The binder covered a largely nonpolar surface of a cupin domain-containing protein from Methanospirillum. This surface was built from β-strands bearing aromatic and aliphatic side chains, and was bordered by loops, a short helical stretch and the target's N-terminal segment. The binder was a helical minibinder of 88 residues.

Target sequence: MSSTLEKTTIFFPEQVVHADDMPWYSPPGWKGVFLKDLIGENQTYGKFSYHLVRVQENCEVPLHSHDTQWEWNAILGGNGTFTLDKKEISVSKGQTLVTPPGVSHIIRAGNRDIVLLAMFVPPLG

Starting binder sequence: DENDEFLKALKAMFNGLMGALAEEVKTEKAKERYEEMYSEFKQLMEDIEKLEGEEKEEAMLEFLIKFNTVLAEMLKFIDEEEEEAEEQ

Computed backbone of the complex, before any changes:
Amino acid sequence: MSSTLEKTTIFFPEQVVHADDMPWYSPPGWKGVFLKDLIGENQTYGKFSYHLVRVQENCEVPLHSHDTQWEWNAILGGNGTFTLDKKEISVSKGQTLVTPPGVSHIIRAGNRDIVLLAMFVPPLG
Amino acid sequence: DENDEFLKALKAMFNGLMGALAEEVKTEKAKERYEEMYSEFKQLMEDIEKLEGEEKEEAMLEFLIKFNTVLAEMLKFIDEEEEEAEEQ
């Protein structure tokens, strides 16, 4: 199910994006966290971006914030916890997590990988 | 202009992600829910096309937010329908 989005094809007017051909990458210092940039700022004229995020079981997207972006994380699979401004809640598939600009947050996977579709406005460049 | 390109990107995102979602739809109830989602967002897109300026940009942002939320709910619904079908 979440693997279908990892392999989707997206038809932009001037480009076809094959998600399966895109590399997963790991941000420095974010052990067990992998991203795939499905829709980037160039495709949206700087309006939004979409990224798949996979957090391996028992790993986390560590404490961080985004100065200018709103971030919507749709949980596509797995379970874990979401800490927003020091308040922690349990989260699972089907929920959406919203992080305002400048607000510190952590997303931690539970006993299974958590898979997120992260949308940023403006784009995470 | 920037709104025209934003709208093109929105349409591409919608069509691509809905296409991927369609591959997950296995039960008749999931198909009905999928078609309702598709129709709702298609109508929102058509309404956005009629707007101009800041109203159009705001509507496209609202589309993104709503789409992200409903997509997550739909994926959960699909899994629940498949689990129910396997038990029967």

Helix 1 of the binder ran past the target's Tyr45, Phe48 and Ile39 toward its N-terminus, while helix 3 crossed the target's Tyr50, Trp72, Ala74 and Met119. Each round made one or two replacements in the best design so far and was judged against it. All structures and binding effects described here were computed, and none was measured.

## Round 1: Met13Leu+Glu24Trp

Met13Leu+Glu24Trp was disfavored by the calculation. In helix 1, Met13 had rested against the target's Ile39, Phe48 and Tyr50, while Glu24 had touched its Met1 and hydrogen-bonded to its Thr4. The variant could not be placed reliably on the target. Branched leucine may have fitted less well than flexible methionine, or tryptophan may have been too bulky, but the effects could not be separated.

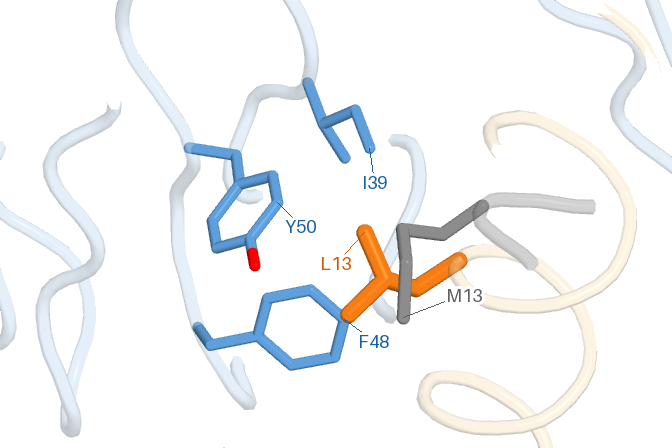
Met13Leu beside target Ile39, Phe48 and Tyr50, with the old side chain gray, the new one orange and target residues blue, as in all close-ups. Here and below, any dashes link polar atoms that lie close in one sampled model; a bond that most other predictions lack is treated as absent in the text.

## Round 2: Ala9Asn+Phe67Met

With Ala9Asn+Phe67Met, predicted affinity decreased. Ala9 in helix 1 had sat against the target's Thr44 and Phe48, whereas Phe67 in helix 3 had only grazed its Tyr50. No dependable model of the complex emerged. Burying a polar amide beside an aromatic ring could be costly, although the loss of Phe67 may also have contributed.

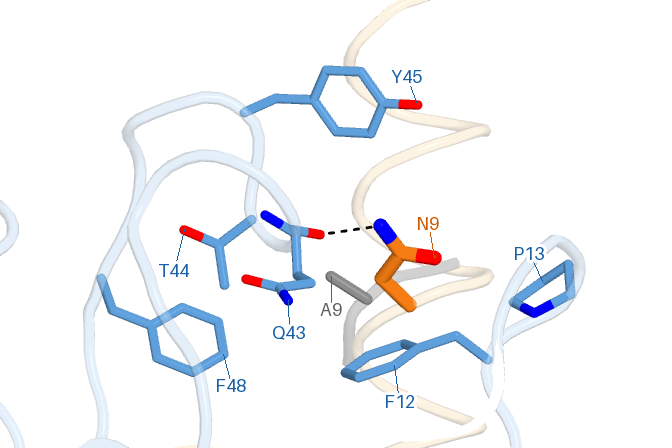
Ala9Asn with target Phe12, Thr44 and Phe48 among the surrounding residues.

## Round 3: Phe6Gln

Phe6Gln was inferior by the score. The ring of Phe6, early in helix 1, had lain against Lys47 and Phe48 in a target loop. With glutamine, the binder's position became uncertain, suggesting that this loop needed a broad nonpolar partner.

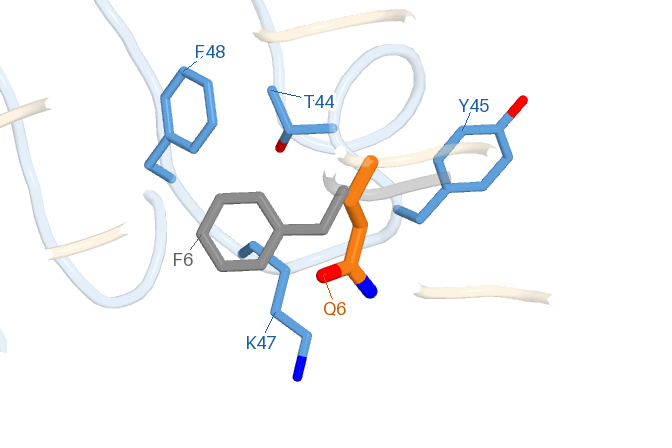
Phe6Gln near target Tyr45, Lys47 and Phe48.

## Round 4: Glu24Asp+Asn68His

The predicted effect of Glu24Asp+Asn68His was positive, and both replacements were carried forward. Asp24 kept the hydrogen bond to the target's Thr4 but gave up contact with its Met1. In helix 3, Asn68 had touched and hydrogen-bonded to the target's Tyr50. His68 preserved those interactions and also reached the target's Trp72, Ala74, Leu117 and Met119, with modelled hydrogen bonds to the backbone of Trp72, Ala74 and Leu117.

An imidazole offers both a flat packing face and polar nitrogens, which plausibly suited this mixed site. Neither replacement was tested alone, however, so the gain belonged to the pair.

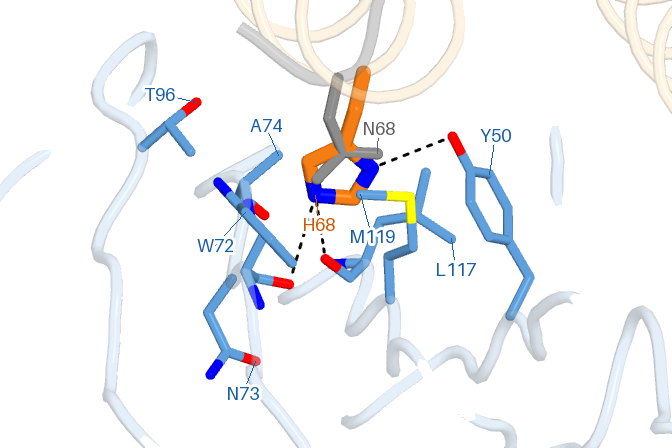
Asn68His among target Tyr50, Trp72, Ala74, Leu117 and Met119.

## Round 5: His68Phe+Leu75Met

His68Phe+Leu75Met was strongly disfavored by the calculation. His68 had combined packing with hydrogen bonds to the target's strands, and Leu75, farther along helix 3, had touched the target's Leu76. The variant yielded no trustworthy binding arrangement. Phenylalanine cannot make histidine's side-chain hydrogen bonds, a likely cost, but Met75 could have shared the blame.

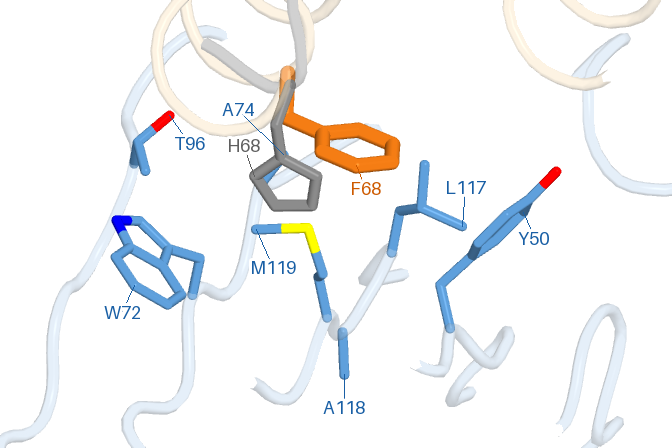
His68Phe with target Tyr50, Trp72, Ala74 and Leu117.

## Round 6: Met13Arg

Predicted affinity fell sharply with Met13Arg. Methionine had nestled against the target's Ile39 and Phe48, and with arginine the complex could not be modelled with confidence. Placing a charged group among these nonpolar side chains probably meant stripping away its water without compensation.

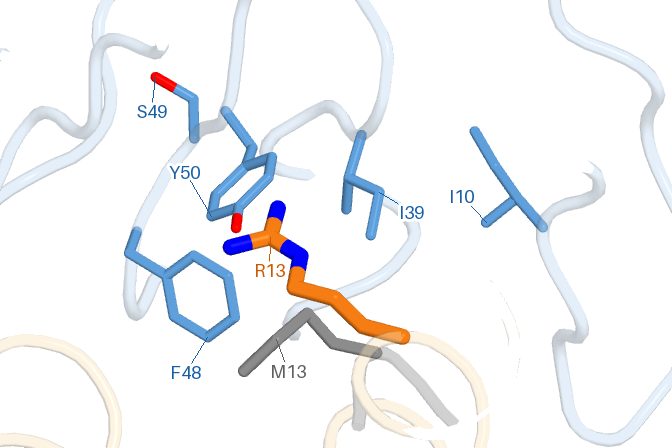
Met13Arg beside target Ile39, Phe48 and Tyr50.

## Round 7: Asp79Gln

Asp79Gln was far inferior by the score. Toward the end of helix 3, Asp79 had touched the target's Met1 and formed a salt bridge with its Lys93. The glutamine variant had no well-defined placement. A neutral amide cannot supply the same charge pairing, so the salt bridge appeared important despite its peripheral location.

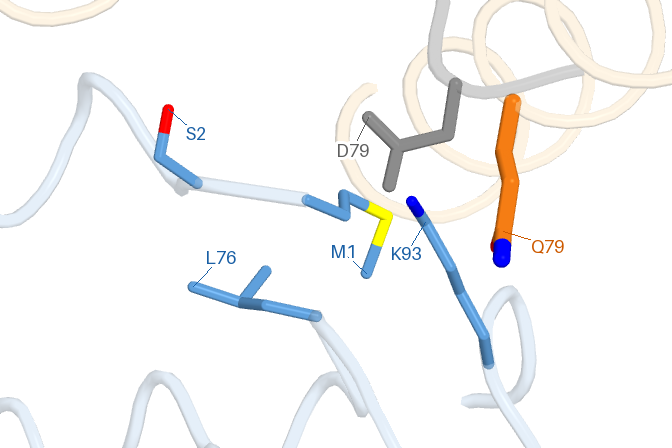
Asp79Gln near target Met1, Ser2 and Lys93.

## Round 8: Ala9Met

Ala9Met had a negative predicted effect. Alanine had touched the target's Thr44, and methionine extended to its Phe12 and Phe48 as well. Binder Leu71 and Leu75 also met target Leu5, but binder Gly16 lost its backbone hydrogen bond to target Thr8, and binder Leu17 left target Tyr50. The larger side chain may have shifted helix 1, spoiling more than it added.

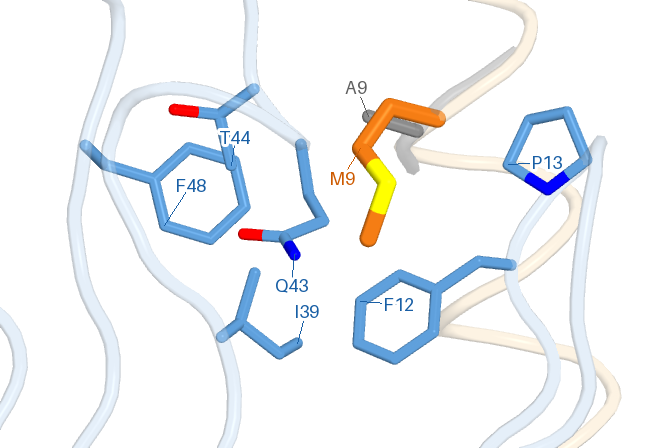
Ala9Met with target Phe12, Thr44 and Phe48.

## Round 9: Glu5Lys

Glu5Lys produced a large increase in predicted affinity and was retained. Near the start of helix 1, glutamate and lysine both leaned on the target's Tyr45. Elsewhere, binder Ala9 gained contact with target Phe12, and binder Ala20 gained a backbone hydrogen bond to target Thr4.

Lysine can lay its methylene chain along an aromatic ring and attract it with its positive charge. It may also have eased repulsion within this acidic binder. The modest contact changes did not by themselves explain the size of the gain.

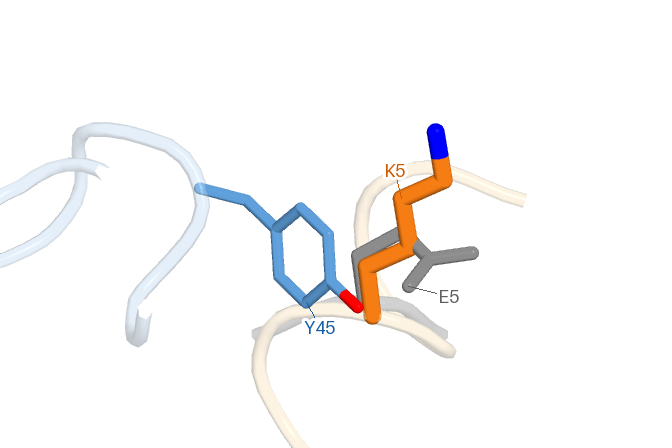
Glu5Lys beside target Tyr45.

## Round 10: Met60Gln

Met60Gln left predicted affinity essentially unchanged and was not kept. Neither side chain at this helix 3 position made lasting contact with the target. Binder Leu10 picked up contact with target Phe48, without evident benefit.

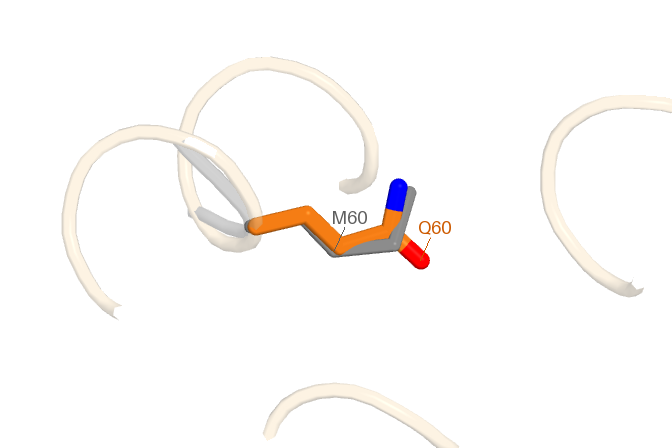
Met60Gln, with no target residue close enough to be drawn.

## Round 11: Leu17Phe

Leu17Phe was favored by the calculation and joined the best design so far. In helix 1, leucine had touched just Tyr50 on the target, whereas phenylalanine also reached Leu5, Thr8, Leu38, Ile39 and Leu117. The ring apparently filled a nonpolar hollow that leucine had left partly empty. Binder Ala9 also traded target Phe12 for Phe48, and binder Asp79 gained a hydrogen bond to the backbone of target Ser2.

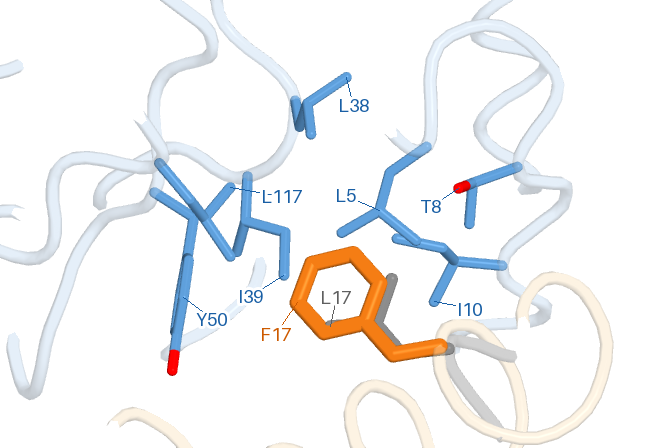
Leu17Phe among target Leu5, Thr8, Leu38, Ile39, Tyr50 and Leu117.

## Round 12: Ala20Leu

The predicted effect of Ala20Leu was strongly negative. Alanine, one helical turn beyond Phe17, had touched the target's Thr8, and leucine added its Thr4 and Leu5. Meanwhile, binder Met13 lost target Phe48 and Tyr50, and binder Phe17 lost target Leu38. The extra bulk probably wedged helix 1 away from the central nonpolar patch.

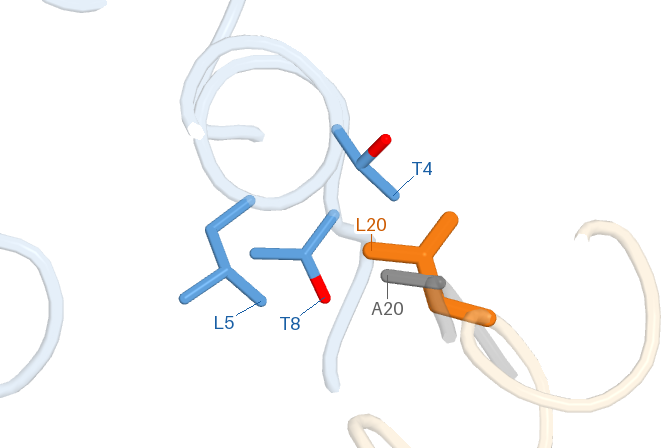
Ala20Leu against target Thr4, Leu5 and Thr8.

## Round 13: Glu58Lys

Glu58Lys was about equal by the score and was set aside. Neither residue at this helix 3 position engaged the target consistently. The same charge reversal had mattered greatly at binder position 5, which suggested that its value depended on location more than on net charge.

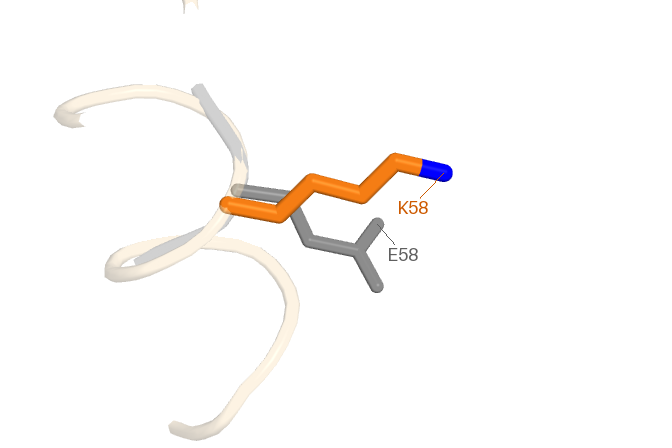
Glu58Lys, with no target residue near enough to be shown.

## Round 14: Phe17Ile

Predicted affinity decreased with Phe17Ile. Isoleucine kept the target's Leu5 and Tyr50 but no longer reached its Thr8, Leu38, Ile39 or Leu117. The contacts of binder Ala9 with target Phe48 and of binder Asp79 with the target's Ser2 backbone also disappeared. Like leucine, isoleucine seemed too small for the hollow.

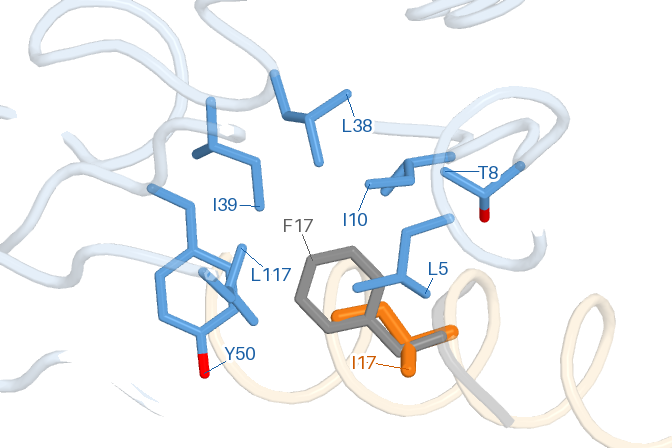
Phe17Ile with target Leu5, Thr8, Leu38, Ile39, Tyr50 and Leu117.

## Round 15: Thr69Ala

The calculation was indifferent to Thr69Ala, and threonine stayed. Both residues merely brushed the target's Thr96 from helix 3, so the threonine hydroxyl apparently contributed little.

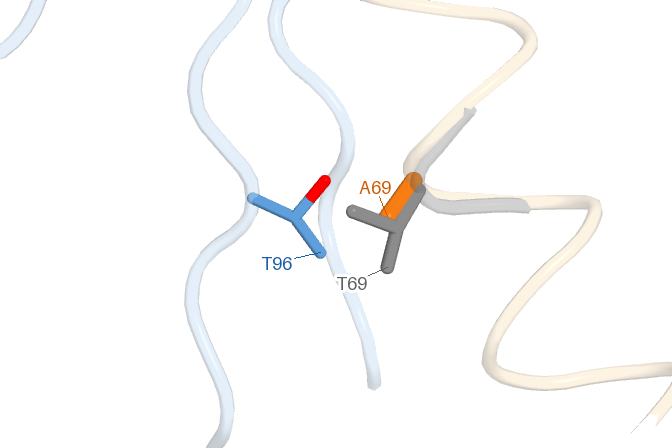
Thr69Ala near target Thr96.

## Round 16: Met60Gln

Met60Gln, now tried in the design containing Phe17, again had a neutral predicted effect and was not adopted. As before, neither side chain held a persistent contact with the target, consistent with a position outside the interface.

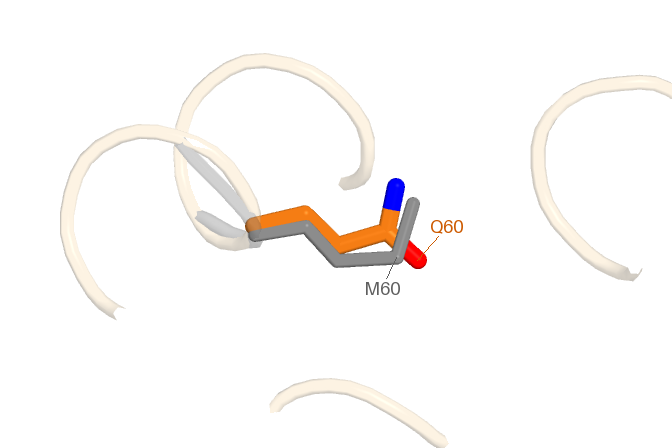
Met60Gln, without any target residue within drawing distance.

## Round 17: Leu64Arg

Leu64Arg was heavily disfavored by the calculation. From helix 3, leucine had fitted against the target's Phe48, Tyr50 and Met119. Arginine kept Phe48 and Met119 and hydrogen-bonded to the backbone of target Lys47, but lost Tyr50. Binder Ala9 also parted from target Phe48, and binder Asp79 from the target's Ser2 backbone. The new hydrogen bond probably could not repay the cost of a charge in this nonpolar patch.

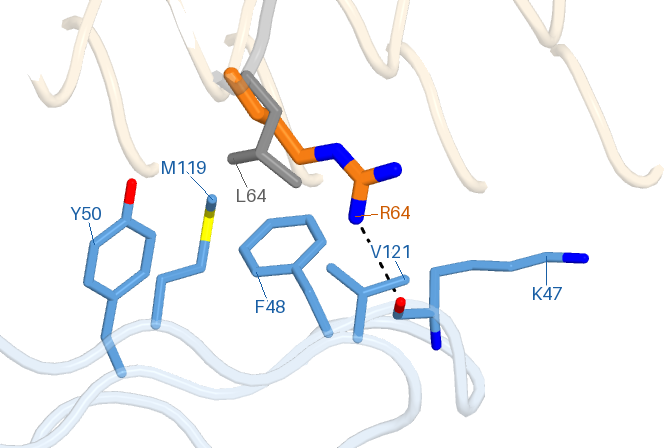
Leu64Arg beside target Lys47, Phe48, Tyr50 and Met119.

## Round 18: Gly16Phe

By the score, Gly16Phe was greatly inferior. Glycine in helix 1 had skimmed the target's Thr8, Thr9 and Ile10, while phenylalanine pressed against its Leu5, Thr8 and Ile10. Binder residues 20, 21 and 24 gained contact with target Met1, but binder Phe17 lost target Thr8 and Leu38, and binder Ala20 also lost Thr8. The added ring likely disturbed the close approach that seated Phe17.

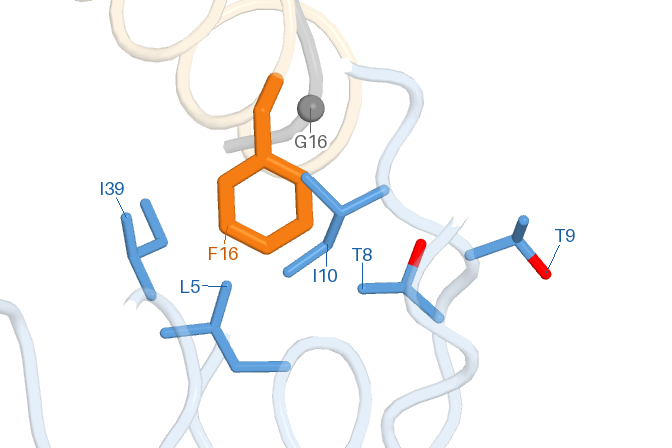
Gly16Phe against target Leu5, Thr8 and Ile10.

## Round 19: Lys8Ala

Lys8Ala made no appreciable difference to predicted affinity and was not carried forward. Lysine in helix 1 had rested on the target's Pro13, which alanine scarcely reached. This edge contact therefore seemed dispensable.

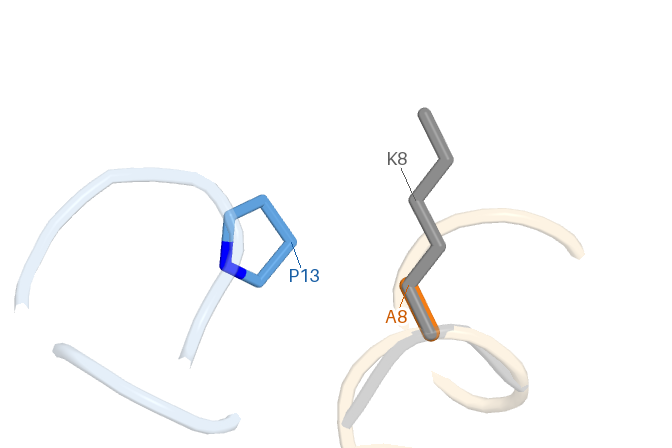
Lys8Ala next to target Pro13.

## What the target wanted from a binder

The best design overall came from round 11 and carried Glu5Lys+Leu17Phe+Glu24Asp+Asn68His. It was far superior to the starting design by the score, and its interface was modelled with confidence.

Final binder sequence: DENDKFLKALKAMFNGFMGALAEDVKTEKAKERYEEMYSEFKQLMEDIEKLEGEEKEEAMLEFLIKFHTVLAEMLKFIDEEEEEAEEQ

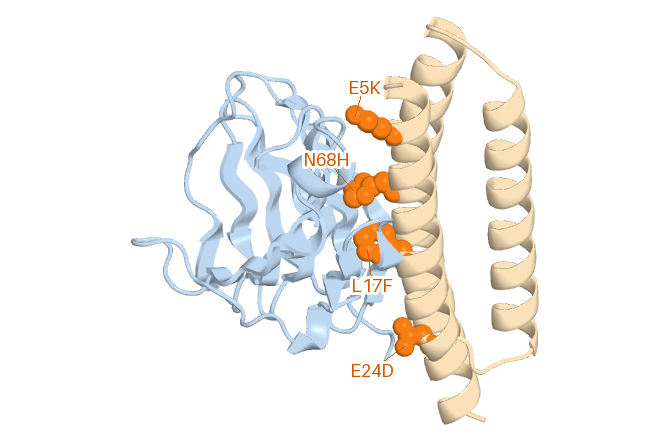
The whole final complex, with the target pale blue, the binder pale orange and side chains that differ from the start as orange spheres.

The predictions favored a nonpolar center, with binder Phe6, Met13 and Leu64 gathered around target Phe48 and the large ring of Phe17 filling the hollow by target Leu38, Ile39 and Tyr50. Beside this center they favored histidine at binder position 68, able both to pack and to hydrogen-bond, although it was only ever changed together with another residue. At the rim, they preferred lysine at binder position 5 against target Tyr45, and aspartate at position 79 opposite target Lys93.

The calculations argued against arginine at binder positions 13 and 64, glutamine at 6 and 79, and smaller aliphatic residues at 17. They also favored keeping binder Ala9, Gly16 and Ala20 small, since bulk there made local contacts while breaking others. Binder positions 8, 58, 60 and 69 tolerated the replacements tried. Added size was predicted to help where a hollow appeared to await it, and to hurt where helix 1 already lay close to the target.